# Two Helices Against an SRPBCC Protein: A Study in Interface Chemistry

The target is an SRPBCC family protein from Alphaproteobacteria, possibly a single domain of it. Proteins of this family are known for a fold that encloses a deep, largely hydrophobic cavity.

Target sequence: MHIEQSIEIEAPIDLVWSKISDLADIQNWTKAVKESHIHTKIERGVGAGRTCDVPGFGTLVENVLEWDEGKSFNLSLEGLPFFIKEANGGWRLEELGPNRTRGIGTINLKTKFGPIGWFLEKFVLGPQFIKTIKGSQREFKAYVEASVETQKSVQSDSPNAVA

The binder is a 66-residue minibinder.

Starting design: SKLAQEIQRGINFVEFLDNINADDDAADFDADDGGDAADYYFDRLLRHARTSAFLRFLRPLLAAAQ

Modelled complex:
């Protein structure tokens, strides 16, 4: 099963990238993650990984499979329930303008048990994941756009050369 | 015991998804997304009903494994 959902964020692509690529920062923008920390020596790129505490479920471990700096990343999703064979997910960004970015969230998921797993993917997990991704994307959009206001304050505190 | 833990973990995951999305459904309704009210209602009902049916399958398995 492949799920792809996008959202437009009123922010420069570099700011959006700085927020989404800070892997442990997920705890600050989505209610789906109570706590997150980097469990690896490096914090970015292939070889990095995060551990997330998911409310009501438990620990989800995510390790970087692919990383294209400034553009995209993909994570393995480990610690999922027995009926999930494997999963990965990530983000990619597209610049729409100087203050407009498209964030594209993806998940790939394979279930166990053949035709029973296919039914589970199509009728139960797929609809739930699509809704969850949309909710998390709205949370991330709000978080990043609040950071635009903070970034404007920082720029005014570090004045450019006088006209 | 290990089997029961795995089944319980599966129940917890499915309940997590359903609960977090029910919270979002409530927020979307309050935001007056009225253009597609019937589609919103059916999507919510179907998603919850299908998830509940899967949970009704899992819970007896947990009881048998304990």
């Amino acid at each position: 099963m492949h799920i792809e959902q996008s959202i437009e964020i009123e922010a420069p692509i570099d700011l959006v990238w700085s927020k989404i690529s800070d892997l442990a920062d997920i705890q600050n923008w989505t209610k789906a993650v109570k706590e997150s920390h980097i469990h690896t020596k490096i914090e970015r790129g292939v070889g990095a990984g995060r551990t997330c505490d998911v409310p009501g479920f438990g620990t989800l471990v995510e390790n970087v499979l692919e990383w294209d700096e400034g553009k995209s990343f993909n994570l393995s999703l480990e610690g999922l329930p027995f009926f999930i064979k494997e999963a990965n997910g990530g983000w990619r960004l597209e610049e729409l303008g100087p203050n407009r970015t498209r964030g594209i969230g993806t998940i790939n998921l394979k279930t166990k048990f053949g035709p029973i797993g296919w039914f589970l993917e199509k009728f139960v997990l797929g609809p739930q994941f699509i809704k969850t991704i949309k909710g998390s994307q709205r949370e991330f959009k709000a978080y990043v756009e609040a950071s635009v206001e903070t970034q404007k304050s920082v720029q005014s505190d570090s004045p450019n050369a006088v006209a | 015991s290990k089997l029961a833990q795995e089944i319980q973990r599966g129940i917890n995951f499915v309940e997590f998804l359903d609960n977090i999305n029910a919270d979002d459904d409530a927020a979307d309704f309050d935001a007056d997304d009225g253009g597609d009210a019937a589609d919103y209602y059916f999507d919510r009902l179907l998603r919850h009903a299908r998830t509940s049916a899967f949970l009704r399958f899992l819970r007896p398995l947990l009881a048998a494994a304990q």

The starting design places two helices against the target, joined by a loop rich in aspartate and glycine. Helix 1 does most of the work. Its F13 lies among the target's F57, L80, P81 and F129, while F16 rests on A32, V54 and P55. V14 meets F83, L17 lies along Q128, F129 and T132, and I20 covers K31 and A32. Polar residues frame this greasy core: R9 lies on F57 and hydrogen-bonds to the backbone of T59 and G79, and N21 hydrogen-bonds to Q128 and T132. Towards the end of the helix, D24, D25 and D28 face the target's basic residues K31, K131 and R138. Helix 2 adds F54 against F83, L120 and V124, with R47, R50, T51 and L58 around it.

Everything reported below, structures and effects alike, is computed from predicted models of the interface, not measured at the bench. Each variant is compared with the working design, the best one so far.

## 1. V14A + N19E

Both changes fall on helix 1. V14 sits against the target's F83, whereas N19 has no steady partner on the target. The variant trims the first side chain to a methyl group and gives the second a negative charge.

The predicted effect is strongly negative, and the starting design remains the working design. The model no longer settles on a reliable placement for the binder, so no new contacts can be read. One likely factor is size: alanine offers F83 much less hydrophobic surface than valine does. The share owed to N19E is unknown.

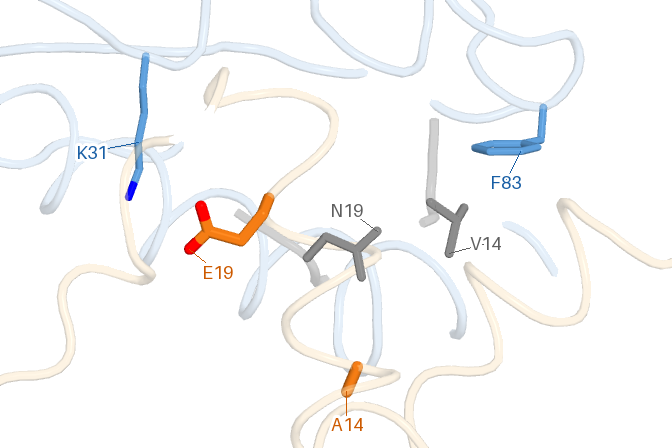
V14A and N19E laid onto the earlier design's pose, with the old side chains in gray, the new ones in orange and the target's K31 and F83 in blue. Only one of the repeated predictions is pictured each time, with dashes for its possible hydrogen bonds; only those that persist from model to model count as bonds in the text.

## 2. E6Y + N12F + R50T

On helix 1, E6 lies against the target's F82 and N12 against F57; this variant makes both aromatic. On helix 2, R50 stretches over F123, and threonine replaces it.

Predicted affinity falls sharply, and the working design is unchanged. Again the binder has no dependable position in the model. Threonine is much shorter than arginine and probably cannot cover F123 in the same way, but the three changes came together and the blame cannot be divided.

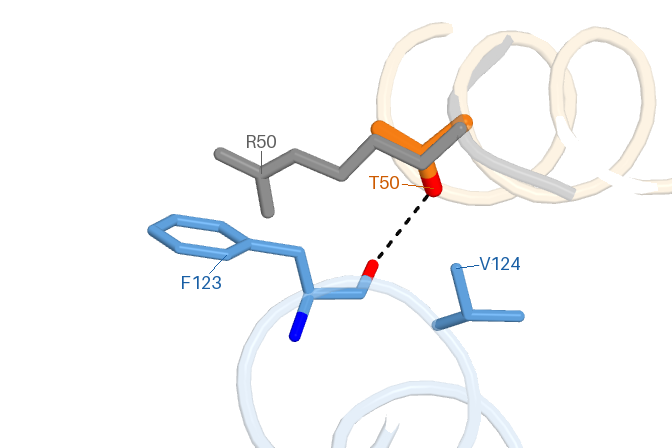
R50T on helix 2, with the target's F123 and V124.

## 3. D18E + A26P + L45R

D18, on helix 1, hydrogen-bonds to the target's Q128. A26, later in the same helix, and L45, on helix 2, have no steady contact with the target. The variant lengthens the acid at 18, puts a proline at 26 and an arginine at 45.

The predicted effect is close to nil, so the working design stays as it is. E18 keeps the hydrogen bond to Q128, and neither P26 nor R45 finds a partner. Elsewhere there is some reshuffling: F13 gains F83 and D25 pairs with R138, while L17 loses F129 and D24 loses K31. Glutamate has the same charge as aspartate and one more carbon, which probably explains why the bond to Q128 survives.

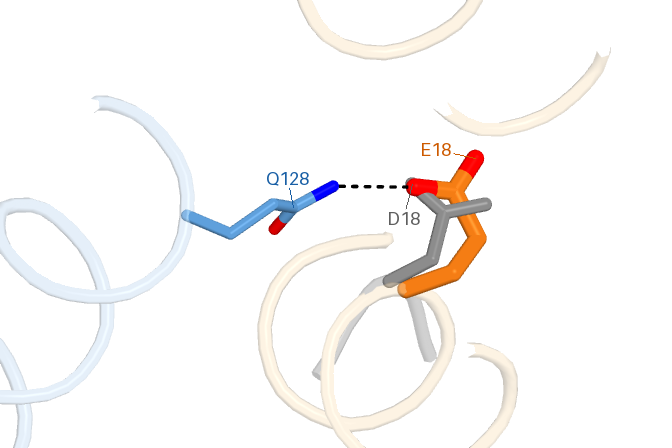
D18E on helix 1, with the target's Q128.

## 4. Q5R + R44A + A63E

None of these positions touches the target steadily. Q5 is near the start of helix 1, R44 is early in helix 2, and A63 is near that helix's far end. The variant adds a positive charge at 5, removes one at 44 and adds a negative charge at 63.

This combination is predicted to improve binding, and it becomes the working design. Yet R5, A44 and E63 are as free of target contacts as the residues they replace. The contacts do not explain the gain, and nothing here shows which change matters.

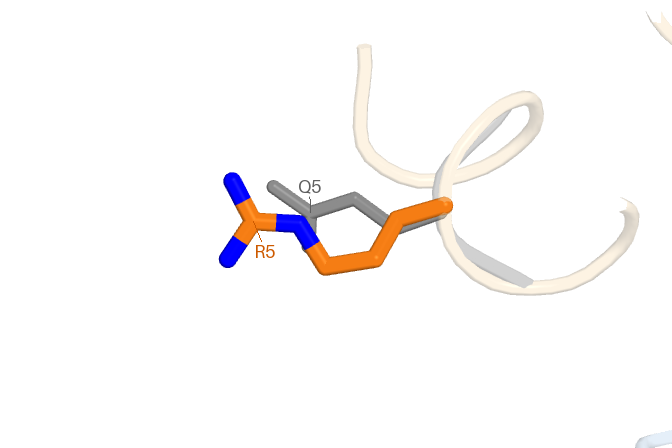
Q5R on helix 1, with no target residue close enough to be drawn.

## 5. D18N + D28S

Both changes remove an acid from helix 1. D18 hydrogen-bonds to the target's Q128; D28 forms salt bridges with K131 and R138.

The variant is expected to hurt binding, and it is not carried forward. N18 still hydrogen-bonds to Q128, but S28 only grazes K131 and has lost R138. D24 shifts its salt bridge from K31 to K131. The likelier weak point is position 28, since serine is short and uncharged and cannot replace aspartate's pairing with two basic residues.

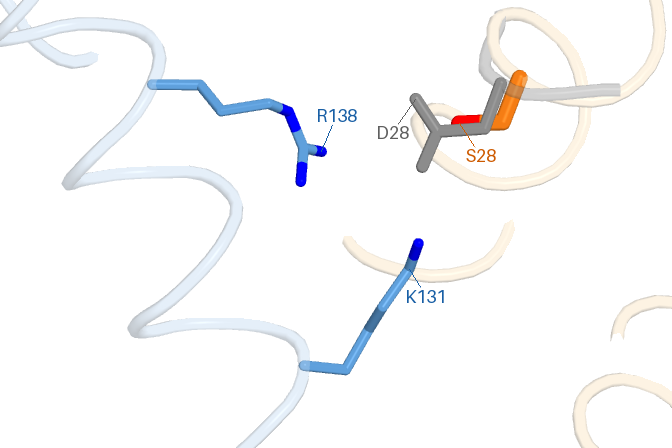
D28S on helix 1, with the target's K131 and R138.

## 6. R5E + A44R + E63A

This variant returns to the positions of variant 4. A44 and E63 go back to the starting residues, while R5 becomes glutamate, which is neither the starting residue nor the current one. All three side chains are clear of the target.

Predicted affinity falls, and the working design holds. The new residues make no steady contact either; the only difference at the interface is that F13 now also reaches I84. The result agrees with variant 4 in favoring R5, A44 and E63 as a set, but the contacts give no reason and do not separate the three.

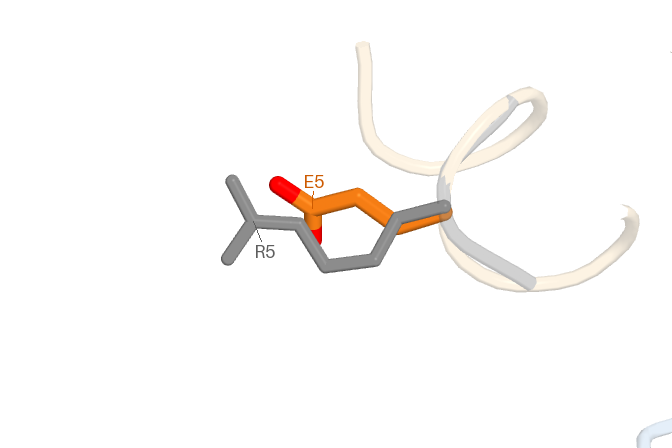
R5E on helix 1, with no target residue close enough to be drawn.

## 7. E6L + F16W + Y40Q

In the working design E6 has only a light contact with the target's F82. F16 is more deeply engaged, against A32, V54 and P55, and Y40, at the start of helix 2, hydrogen-bonds to K131. The variant places leucine at 6, the larger tryptophan at 16 and glutamine at 40.

The variant is predicted to impair binding and is set aside. L6 touches F82 as lightly as before. W16 keeps V54 and gains F57 but gives up A32 and P55, and Q40 has no steady partner. I20 also leaves K31 and A32 for T132. Tryptophan is perhaps too large for the place phenylalanine fills, though the lost tyrosine may matter as well.

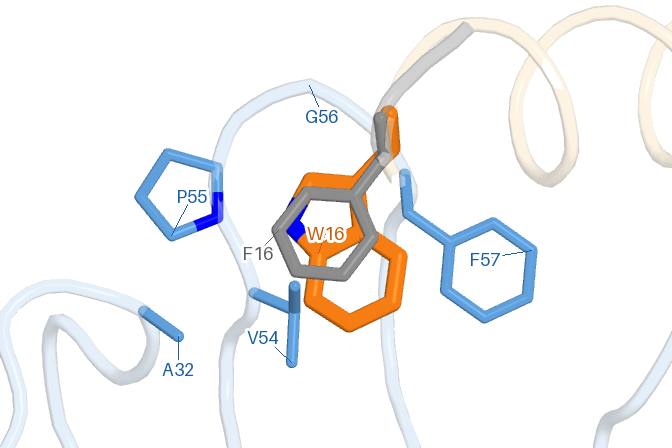
F16W on helix 1, with the target's A32, V54, P55, G56 and F57.

## 8. L17Q + D18S

These neighbors on helix 1 face the same target helix. L17 lies along Q128, F129 and T132, and D18 hydrogen-bonds to Q128. Glutamine replaces the leucine and serine the aspartate.

The predicted effect is negative, and large. The working design continues without either change. No trustworthy arrangement of the two chains emerges, so the fate of each contact is unknown. A plausible reason is polarity: glutamine is a poorer match than leucine for the hydrophobic ring of F129.

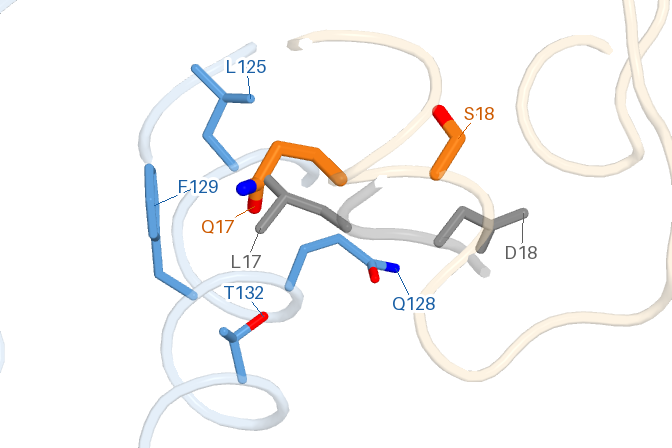
L17Q and D18S on helix 1, with the target's L125, Q128, F129 and T132.

## 9. D18T + I20Y + D24E

All three changes are on helix 1. D18 hydrogen-bonds to the target's Q128, I20 covers K31 and A32, and D24 forms salt bridges with K31 and R138. They become threonine, tyrosine and glutamate.

Binding is predicted to weaken, and the working design stays in place. That may surprise, because Y20 makes more of the interface than I20 did: it keeps K31 and A32, adds T132 and G135, and hydrogen-bonds to E139 and to the backbone of G135 and S136. E24 keeps both salt bridges. Against this, T18 hardly meets Q128, and V14 loses F83. The bulk of tyrosine may cost more in fit than its new contacts return, but the changes are not separated.

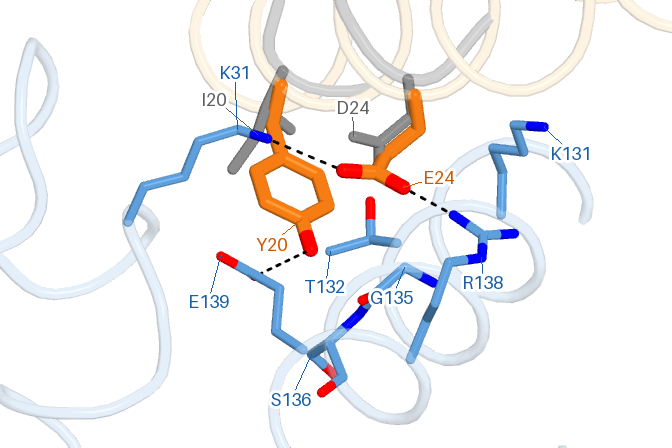
I20Y and D24E on helix 1, with the target's K31, K131, T132, G135, S136, R138 and E139.

## 10. D24E + D28Q

Here D24E appears again, now beside a change at 28. D24 pairs with the target's K31 and R138, and D28 with K131 and R138. The first keeps its charge on a longer side chain; the second loses its charge but stays polar.

The prediction barely moves, and the working design is kept. E24 holds its salt bridge to R138, lets go of K31 and lies against K131 and G135. Q28 hydrogen-bonds to K131. The long, polar glutamine can still engage the lysine, which may be why the lost charge costs so little here.

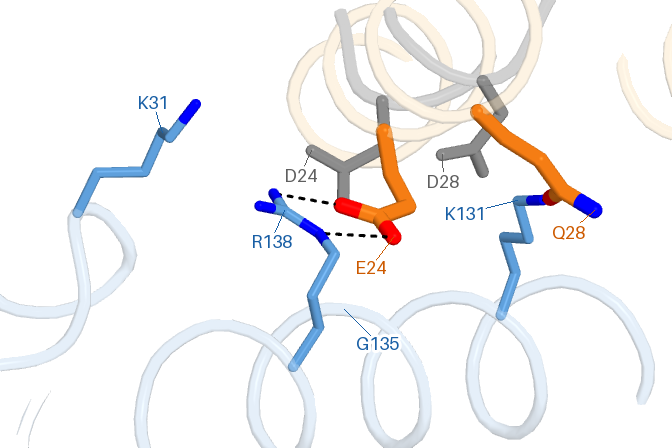
D24E and D28Q on helix 1, with the target's K31, K131, G135 and R138.

## 11. N21S + F54Y

N21, on helix 1, is among the busiest polar residues of the binder: it hydrogen-bonds to the side chains and backbone of the target's Q128 and T132 and also lies against K131. F54, on helix 2, fills a hydrophobic site formed by F83, L120 and V124. The variant shortens the first to serine and adds a hydroxyl to the second.

Predicted affinity drops steeply, leaving the working design as it was. The model loses any settled pose. Tyrosine's hydroxyl probably sits poorly among such greasy neighbors, while serine lacks the amide of asparagine; which counts for more cannot be told.

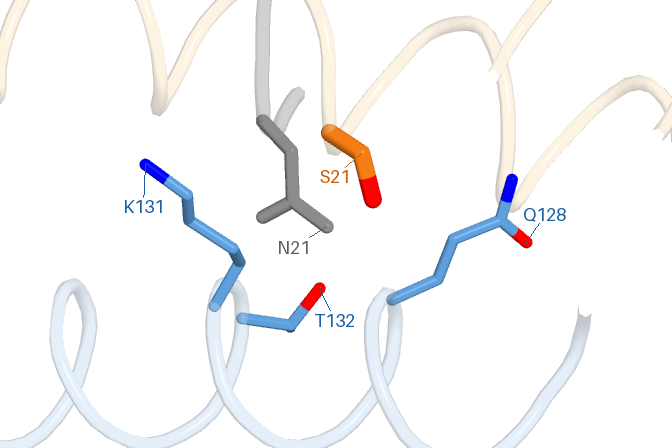
N21S on helix 1, with the target's Q128, K131 and T132.

## 12. R9L + F16H + F54H

R9 lies on the target's F57 and hydrogen-bonds to the backbone of G79. F16 rests on A32, V54 and P55, and F54, across on helix 2, on F83, L120 and V124. Leucine takes the place of the arginine, and histidine replaces both phenylalanines.

This variant is predicted to impair binding severely, and it is not adopted. The binder's position becomes uncertain throughout. Histidine is still aromatic but smaller and more polar than phenylalanine, which likely makes it a weak substitute at two hydrophobic sites. R9L may add to the harm.

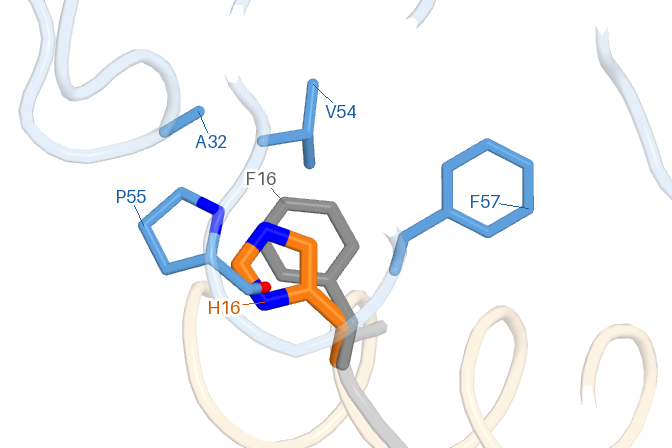
F16H on helix 1, with the target's A32, V54, P55 and F57.

## 13. I7V + F13L + N21R

All three positions are on helix 1. I7 only brushes the target's F82. F13 sits in the middle of the interface, against F57, L80, P81 and F129, and N21 hydrogen-bonds to Q128 and T132 beside K131. They become valine, leucine and arginine.

A large loss is predicted, so the working design carries on unaltered. There is no firm pose from which to read new contacts. Leucine is hydrophobic but has no aromatic ring to set against F57 and F129, a likely weakness. N21R also brings a positive charge near K131, so the cause remains shared.

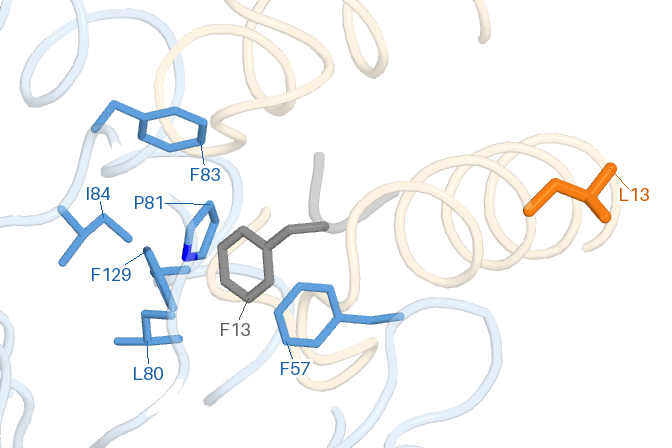
F13L laid onto the earlier design's pose, with the target's F57, L80, P81, F83, I84 and F129.

## 14. G10F + L58I

G10 has no side chain, and helix 1 runs close to the target's P81 and F83 at this point. L58, on helix 2, lightly meets F82. The variant puts a full aromatic ring at 10 and swaps leucine for its isomer at 58.

The predicted effect is heavily negative, and the working design stands. F10 does find hydrophobic company in F83, L120 and L125. Its neighbors pay for it: R9 and N12 both leave F57, and F13 leaves P81. I58 loses its touch on F82. The probable reason is size, with a large ring forced in where the helix had room only for glycine.

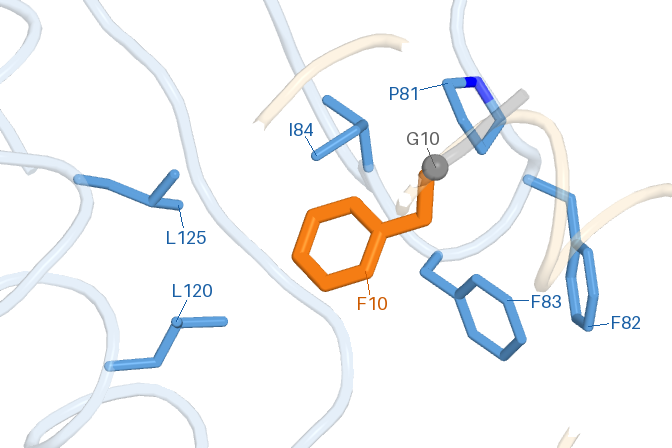
G10F on helix 1, with the target's P81, F82, F83, I84, L120 and L125.

## 15. E6N + D25R

E6 makes slight contact with the target's F82. D25, near the end of helix 1, forms a salt bridge with K131. Asparagine removes the first charge, and arginine reverses the second.

Predicted affinity declines, and neither change is kept. N6 behaves much as E6 did, but R25 has no steady partner. The acids beside it suffer too: D24 loses its salt bridge to K31, and D28 its link to K131. An arginine here probably repels the nearby lysine, as both are positively charged.

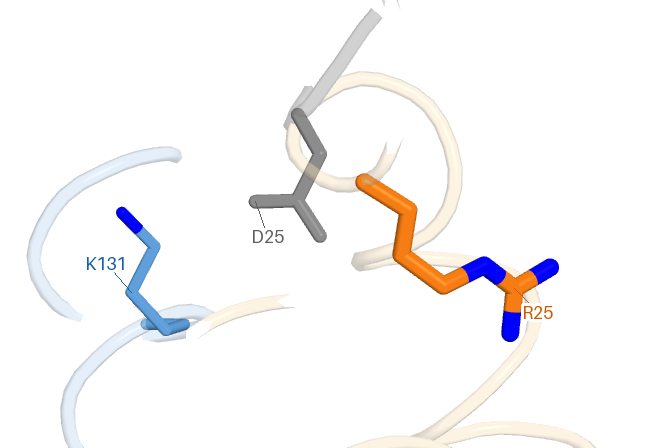
D25R on helix 1, with the target's K131.

## 16. D28N + F54L

D28 pairs with the target's K131 and R138 from the end of helix 1. F54 fills the site between F83, L120 and V124 from helix 2. The variant neutralizes the first and replaces the ring of the second with a branched aliphatic chain.

Binding is expected to suffer badly, and the working design does not change. L54 keeps L120 and V124 but loses F83, and N28 now only lies against R138. The damage spreads to helix 1, where V14 also loses F83, L17 loses F129 and D18 loses Q128. Leucine presumably fills less of the site than phenylalanine, though D28N may contribute.

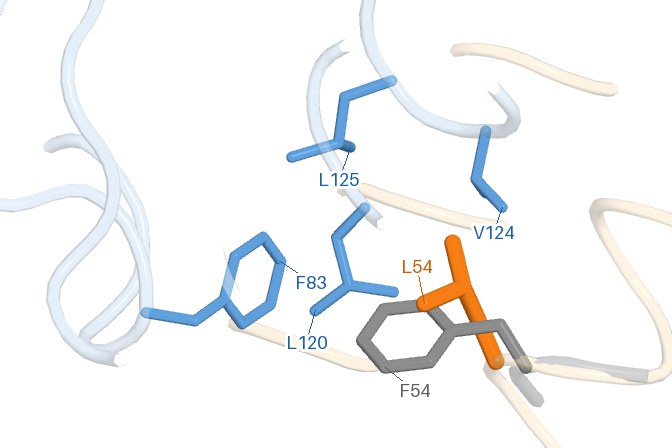
F54L on helix 2, with the target's F83, L120, V124 and L125.

## 17. D25F + P60R

Position 25 changes again, this time from aspartate to phenylalanine, which would end its salt bridge with the target's K131. P60, towards the end of helix 2, has no steady contact with the target and becomes arginine.

The predicted effect is positive, and this variant becomes the working design. Neither F25 nor R60 makes a steady contact with the target, so the gain comes despite a lost salt bridge and the contacts do not account for it. What can be said is that the acid at 25 seems dispensable in this setting. Unlike arginine, phenylalanine brings no positive charge towards K131.

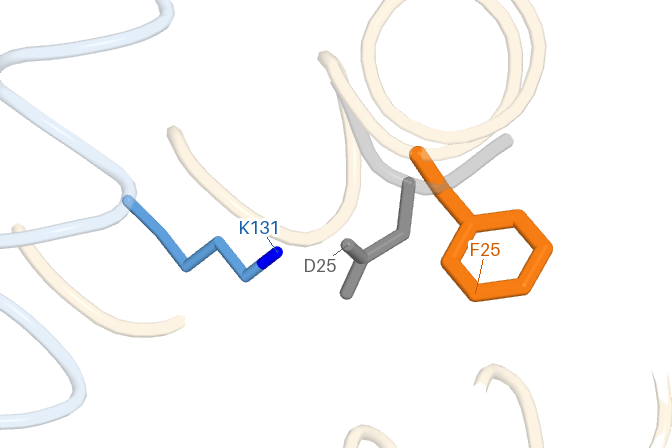
D25F on helix 1, with the target's K131.

## 18. R9E + G10A + F13H

This variant alters a tight stretch of helix 1. R9 lies on the target's F57 and hydrogen-bonds to the backbone of G79; G10 passes close to P81 and F83; F13 is surrounded by F57, L80, P81, I84 and F129. They become glutamate, alanine and histidine.

Predicted binding is much weaker, and the working design is retained. E9 has no steady contact. A10 settles against P81, F82 and F83, and H13 hydrogen-bonds to the backbone of G79 but loses I84 and F129. Farther along, L17 leaves T132 and I20 leaves K31 and A32. The smaller, more polar histidine is likely a poor filler for this hydrophobic site, while the loss of R9 may weigh just as much.

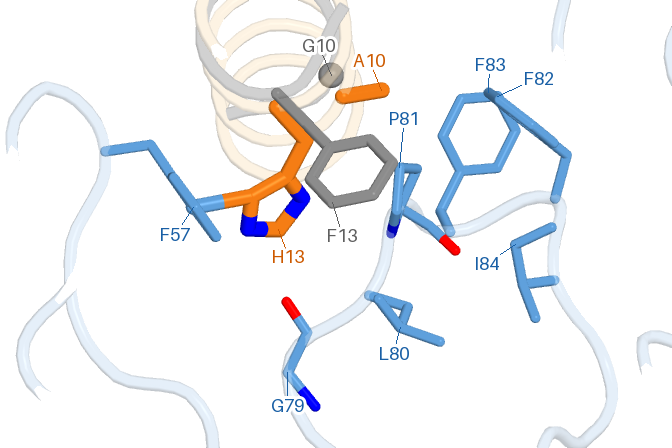
F13H and G10A on helix 1, with the target's F57, G79, L80, P81, F82, F83 and I84.

## The final design

The best design overall is the one reached with D25F + P60R. It differs from the starting design by Q5R, D25F, R44A, P60R and A63E, and its predicted improvement over that start is large.

Final design: SKLAREIQRGINFVEFLDNINADDFAADFDADDGGDAADYYFDALLRHARTSAFLRFLRRLLEAAQ

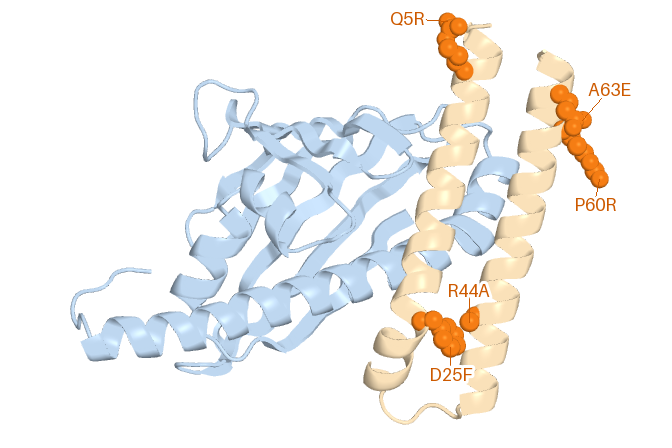
The whole final complex, with the target in pale blue, the binder in pale orange and the side chains that differ from the start as orange spheres.

## What this target wants from a binder

Every variant here combines changes, so these lessons are what the predictions favor, not proof about single residues.

The predictions favor a hydrophobic core carried by F13, F16 and F54, set against the target's F57, the loop from L80 to I84, and L120, V124 and F129. Phenylalanine looks best at each: histidine and leucine at 13, histidine and tryptophan at 16, and tyrosine, histidine and leucine at 54 all belong to variants that lose ground. V14, L17 and I20 support this core with medium-sized aliphatic side chains, and their replacements fare no better. Position 10 appears to want glycine, with phenylalanine the clearer warning and alanine less certain.

Around the core, N21 seems well matched to Q128 and T132, and R9 to F57 and the backbone of G79. Near K31, K131 and R138, acids at 24 and 28 suit the target's positive charge. Glutamate at 24 and glutamine at 28 are tolerated together, whereas serine or asparagine at 28 appears only in losing combinations. Position 18 accepts glutamate as well as aspartate. Position 25 needs no acid, but arginine there looks unwise.

Finally, the predicted gains all come from changes without steady target contacts, for reasons the contacts leave open. The predictions therefore favor leaving the core intact and exploring the positions around it, while avoiding polar groups in the greasy sites, excess bulk where the helix runs close, and positive charge beside K131.